Student: Which surface of the target does this minibinder cover? The target comes from the ATP-dependent DNA helicase RecQ of Gammaproteobacteria.

Target sequence: MIADMGEKFAIAPENVITTGFYRSNLELLVAPAKKDRQQQLITWLKPQMQPGSEAPTIIYVTLQQTAEQVARTLAAQGINAQAYHAGLDAQRRDEIQRQFMGGESPCIVATIAFGMGIDKGDIRNVVHYDLPKSIENYSQEIGRAGRDGQPSTCPTMAGQDGLRVLENFVYGDTPRVRRYRSLARRDRSGR

Starting binder: MIRVRVDDKELIVNGTKVFDVDERFIFVYPAAEGYILVFRKDGDKLTTYLLDEDGNVLKTKTN

In silico complex, binder last:
Amino acid sequence: MIADMGEKFAIAPENVITTGFYRSNLELLVAPAKKDRQQQLITWLKPQMQPGSEAPTIIYVTLQQTAEQVARTLAAQGINAQAYHAGLDAQRRDEIQRQFMGGESPCIVATIAFGMGIDKGDIRNVVHYDLPKSIENYSQEIGRAGRDGQPSTCPTMAGQDGLRVLENFVYGDTPRVRRYRSLARRDRSGR
Amino acid sequence: MIRVRVDDKELIVNGTKVFDVDERFIFVYPAAEGYILVFRKDGDKLTTYLLDEDGNVLKTKTN
Repeated sequence: MIADMGEKFAIAPENVITTGFYRSNLELLVAPAKKDRQQQLITWLKPQMQPGSEAPTIIYVTLQQTAEQVARTLAAQGINAQAYHAGLDAQRRDEIQRQFMGGESPCIVATIAFGMGIDKGDIRNVVHYDLPKSIENYSQEIGRAGRDGQPSTCPTMAGQDGLRVLENFVYGDTPRVRRYRSLARRDRSGR
Repeated sequence: MIRVRVDDKELIVNGTKVFDVDERFIFVYPAAEGYILVFRKDGDKLTTYLLDEDGNVLKTKTN
């Protein structure tokens, strides 16, 4: 959505979920994306990855290549991080998920393919390295943090992609969304 | 940096209460540096608010 430039908002009113997904133990952060986003991430995350007390973390990125690059960078800094995306075969994806669920691999750098079936209560951070694809996806993704009720953090690195979303909101949607339906996004009002 | 919490049924932006949270509520979207969007649904009606880092509502749209 945001990356999908030309869209109004990703959620039509009839699809908005009315339950509060914000539990009081979650803190959402909107941080300006710095020029060196990988160093920004390392600086913020590394203190939370001390041996014996690593904070379970999911880092969402848009592209498979970004997931691989960020995971390698974190590993070079001593953080046991693994990339997860649809480009990996099923056996490898299952292994990575099991290691994350079991605590052996505290950090996953993932595309939207990661998250189905995750039942881990102690996820301390859900990071959006790239802006979430839609409001619904954002809600689902941050909802994975802190299910055990402990303080948990959901930072988003907000860069120039977000300016497009604001521009569409402020100036009236041009271009318009119709596409996912074209999709659905089209014209609609009168419909 | 914008910090958003829900505390005691209130949406708090950088320490400022902006909205009471109820069953009509509400996605927060991290749109850009210094800004967030907040969405409130009431039946078929979706209201969108643009907030700054102090929690001020700069603009409101309803579909």

Tutor: It covers a strand edge and a neighboring, largely hydrophobic surface. The binder's first strand pairs with the backbone of target L28 and V30, while later strands lie against the helices carrying target I135, Y138, L166 and F169. All structures and binding outcomes here are predictions, with no affinity measurements behind them.

Student: Binder P30 sits against target V30, Y138 and T156. What does P30M do?

Tutor: It brings a large predicted loss in binding. The variant has no reliably modelled placement, so its contacts are unknown. A compact proline ring may fit where a long methionine cannot.

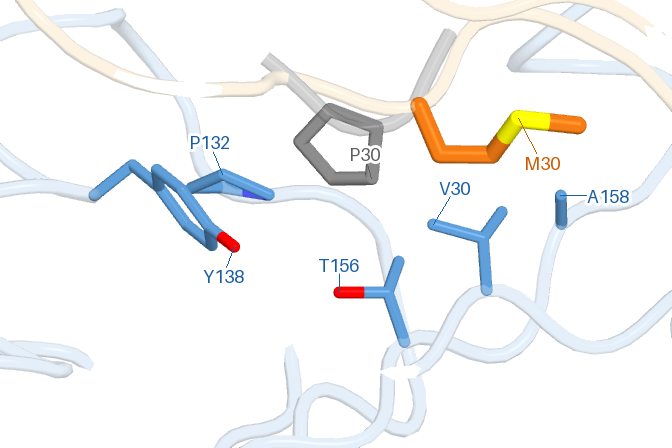
P30M, with the old side chain gray, the new one orange, and target V30, P132, Y138, T156 and A158 blue. The close-ups each come from a single predicted structure, whose polar contacts are dashed; a bond that most other predictions lack is treated as absent in the text.

Student: Binder A32 rests on target G162, L163 and L166. What about A32S?

Tutor: This variant is predicted to bind more weakly. Serine only grazes those residues and target G159. Its hydroxyl probably suits this nonpolar patch poorly, since burying a polar group costs its interactions with water.

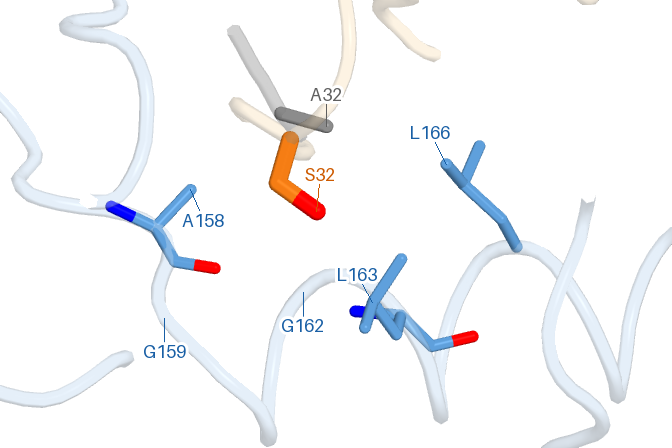
A32S beside target G159, G162, L163 and L166.

Student: Binder I26 has only faint contact with target I17 and Y22. How does I26L fare?

Tutor: It gives a predicted gain and becomes the best design so far. Leucine merely brushes target Y22, and binder L37 loses its contact with target F169, so the contacts don't explain the gain.

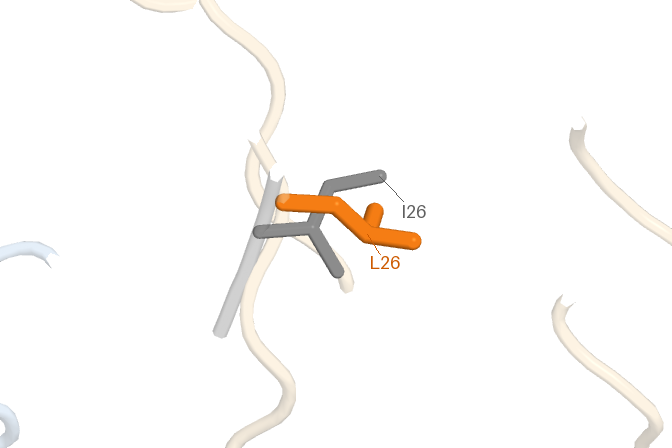
I26L, with no target residue near enough to be drawn.

Student: In a loop, binder E33 touches target P32. What happens with E33P?

Tutor: Predicted binding is essentially unchanged, so E33 stays. Proline keeps target P32 and adds A158 and G159. Elsewhere the binder gains contacts with target L166 and F169 but loses some with F9, and these changes may offset one another.

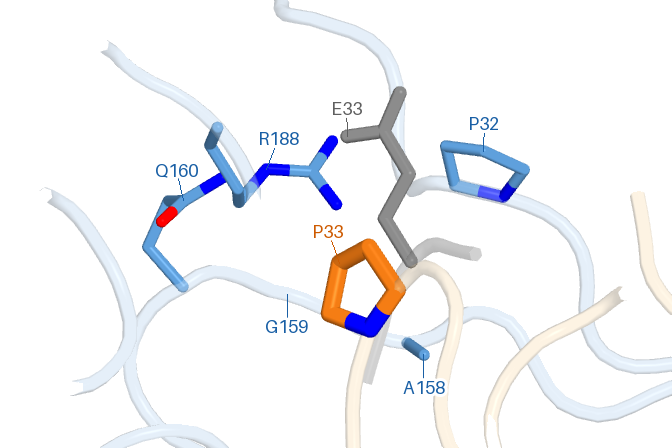
E33P near target P32, A158, G159, Q160 and R188.

Student: Binder F27 lies against target I135. And F27Q?

Tutor: The variant is predicted to bind more tightly, and the edit joins I26L in the best design so far. Glutamine touches target I135 and Y138 and hydrogen-bonds to S139. Its amide likely helps by giving that serine a partner, which a phenyl ring does poorly. Binder L37 also regains target F169.

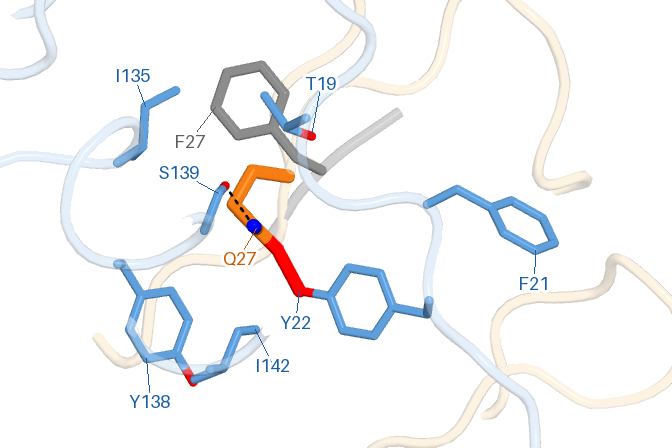
F27Q among target F21, Y22, I135, Y138, S139 and I142.

Student: Binder I2 meets target V30 through both packing and backbone hydrogen bonding. What does I2M change?

Tutor: The predicted loss is large. Methionine keeps both interactions, and contacts elsewhere are both gained and lost, so the cause is unclear. One possibility is that beta-branched isoleucine better steadies the pairing strand.

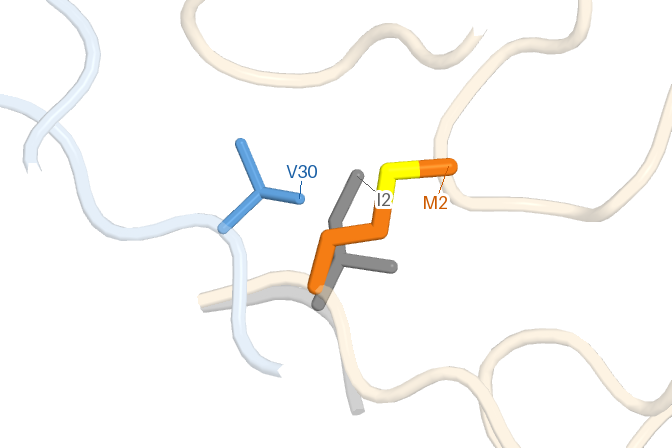
I2M next to target V30.

Student: Binder E33 still touches target P32. What does E33P do now that Q27 is present?

Tutor: Here it yields a predicted gain, making I26L/F27Q/E33P the best design so far. Proline again reaches target P32, A158 and G159, and may hold the loop against them. Those same contacts give no net benefit before F27Q, so the edit's value seems to depend on the rest of the binder.

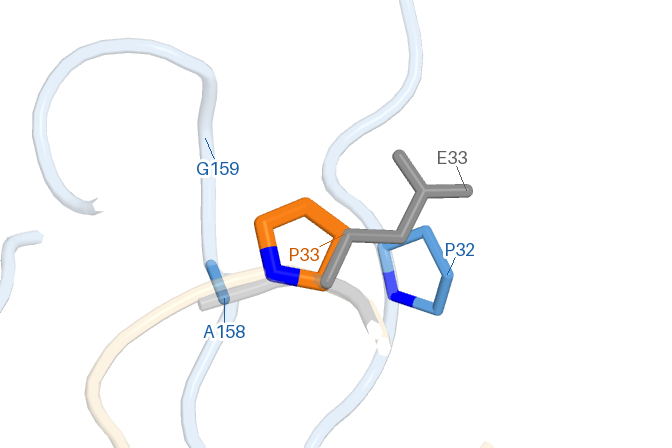
E33P beside target P32, A158 and G159.

Student: Binder D52 has no lasting contact with the target. How about D52E?

Tutor: Predicted binding stays level, and D52 is retained. Glutamate finds no stable partner either, so a longer side chain with the same charge probably matters little here.

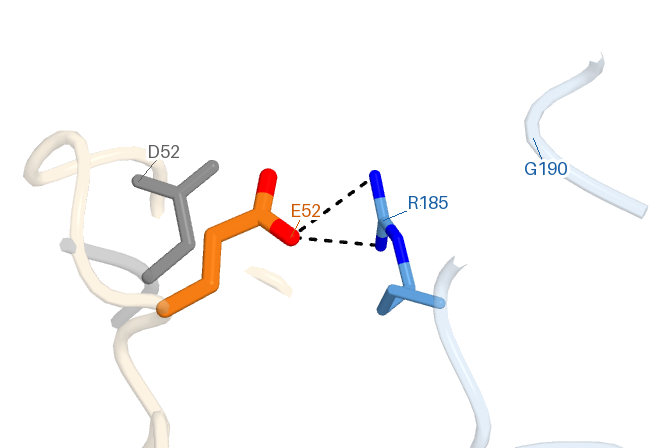
D52E with target R185 and G190.

Student: Binder F25, in a loop, leans on target F21. What follows from F25E?

Tutor: A predicted loss. Glutamate makes no persistent target contact, and binder Q27 trades target Y138 for V16. The likely cost is the missing contact between aromatic rings, which a carboxylate cannot replace.

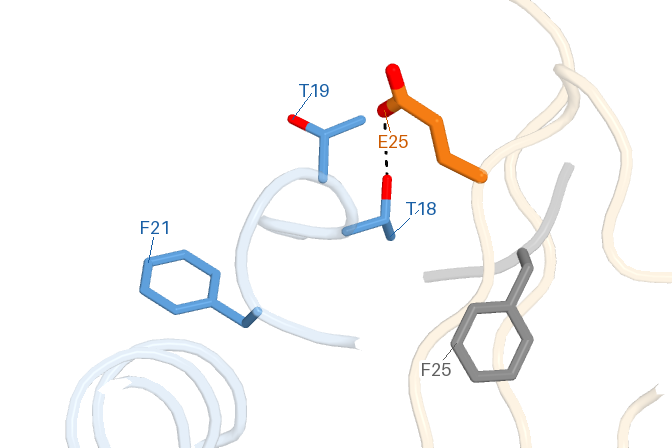
F25E near target T18, T19 and F21.

Student: Binder Y29 touches target P132 and I135 and hydrogen-bonds to the P132 backbone. What about Y29F?

Tutor: It is predicted to bind about as well, so Y29 stays. Phenylalanine loses the hydrogen bond but keeps the packing and adds target L131 and Y138, which may compensate.

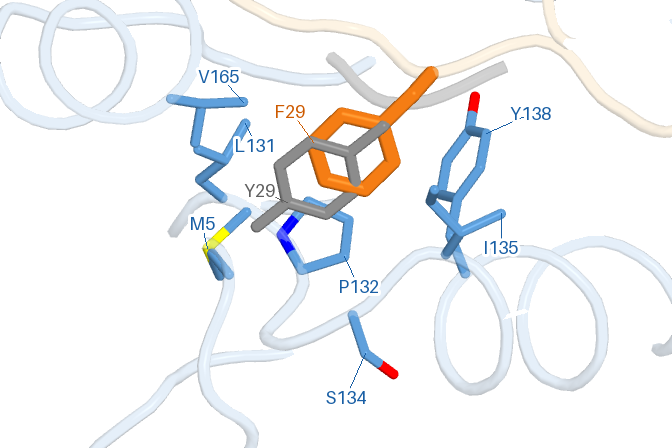
Y29F among target L131, P132, I135 and Y138.

Student: Binder N56 sits in a loop without a consistent target partner. Does N56Y alter anything?

Tutor: There is no clear predicted change, and the edit is left out. Tyrosine only skims target R186, probably too lightly to matter.

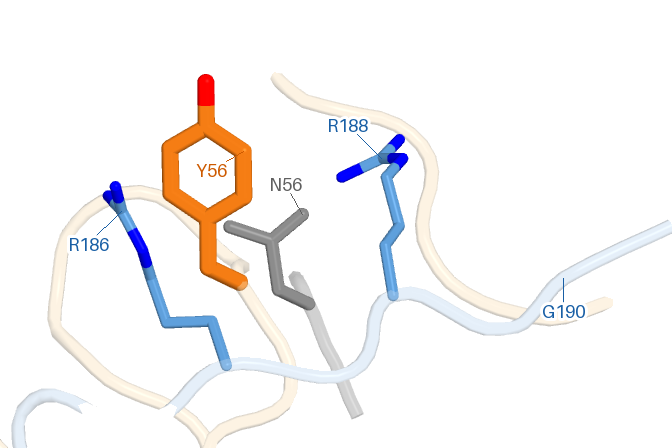
N56Y with target R186, R188 and G190.

Student: Binder P33 rests against target P32, A158 and G159. How does P33L do?

Tutor: It is predicted to bind much more weakly. Leucine contacts target L163 and L166 instead, the binder shifts, and binder A32 and L37 both lose target L166. The bulkier residue may be displacing its neighbors while also freeing the loop from proline's constraint.

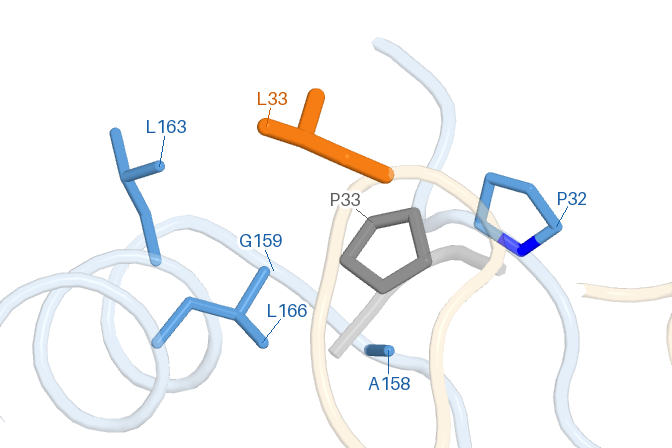
P33L beside target P32, A158, G159, L163 and L166.

Student: On the first strand, binder V6 touches target F21 and Y22. And V6N?

Tutor: Predicted affinity is much the same, so V6 remains. Asparagine hydrogen-bonds with target Y22 and touches S24, while binder R5 moves its hydrogen bonding from target S24 to Y22. The new polar interactions may only repay the cost of shedding water and losing valine's packing.

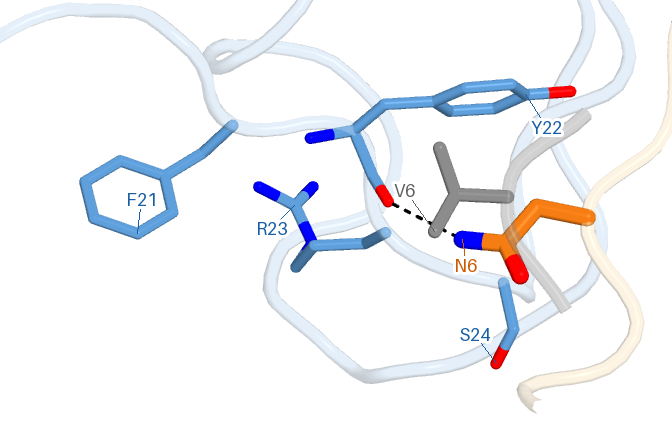
V6N near target F21, Y22, R23 and S24.

Student: Binder K59 lies across target F169 and V170. What does K59E do?

Tutor: It makes little difference to predicted binding and isn't carried forward. Glutamate keeps target V170 but loses F169. This suggests that neither the positive charge nor that particular contact is decisive.

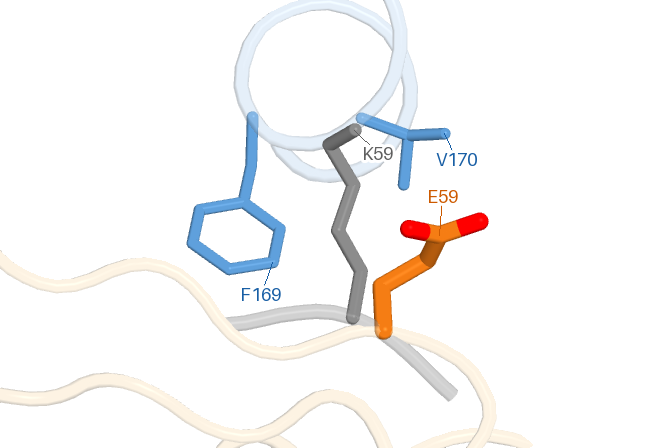
K59E next to target F169 and V170.

Student: Binder Y35 touches target L166 and D187 and hydrogen-bonds to D187. What happens with Y35F?

Tutor: Binding is predicted to weaken. Phenylalanine holds no stable target contact, the binder moves, and binder P33 loses target A158 and G159. Since the edit removes only the hydroxyl, its bond to target D187 probably helps position the binder.

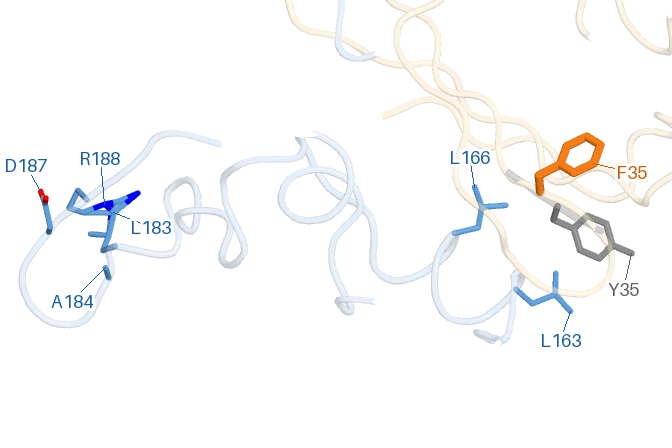
Y35F among target L163, L166, L183 and D187.

Student: Which design is best overall?

Tutor: The one carrying I26L/F27Q/E33P. It is predicted to bind far more tightly than the starting binder, and its interface is modelled with confidence.

Final binder: MIRVRVDDKELIVNGTKVFDVDERFLQVYPAAPGYILVFRKDGDKLTTYLLDEDGNVLKTKTN

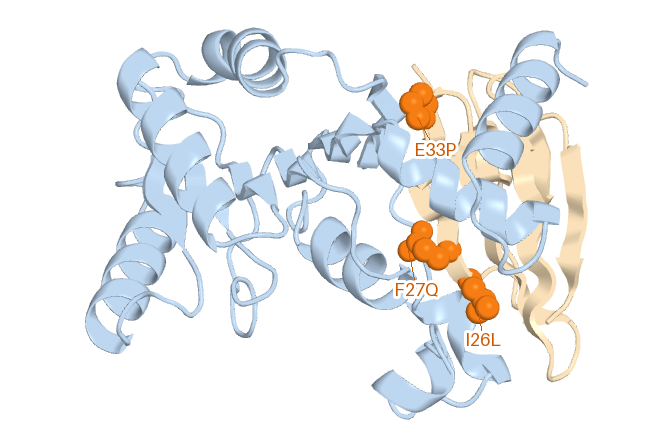
The final complex, with the target pale blue, the binder pale orange and the I26L/F27Q/E33P side chains as orange spheres.

Student: What does this target want from a binder?

Tutor: The predictions favor a strand paired with target L28 and V30, with isoleucine rather than methionine at binder position 2. They also favor compact residues in and near the loop after the fourth strand: binder P30 against target V30 and Y138, binder A32 against target L163 and L166, and binder P33 against target P32, A158 and G159, its benefit appearing once Q27 is present. Binder position 25 does better with a ring facing target F21, and position 26 with leucine, for unclear reasons. Binder L37 and L50 cover target L166 and F169, though no variant tests them.

Polar groups are favored at particular partners: binder Q27 at target S139, and binder Y35 at target D187. Hydrogen bonds are not equally valuable, since adding them at binder position 6 or removing one at 29 leaves predicted binding level, as do the edits at 52, 56 and 59. In the binder, the predictions argue against longer side chains in place of the prolines at 30 and 33, a hydroxyl at 32, an acid at 25, and removing the hydroxyl at 35.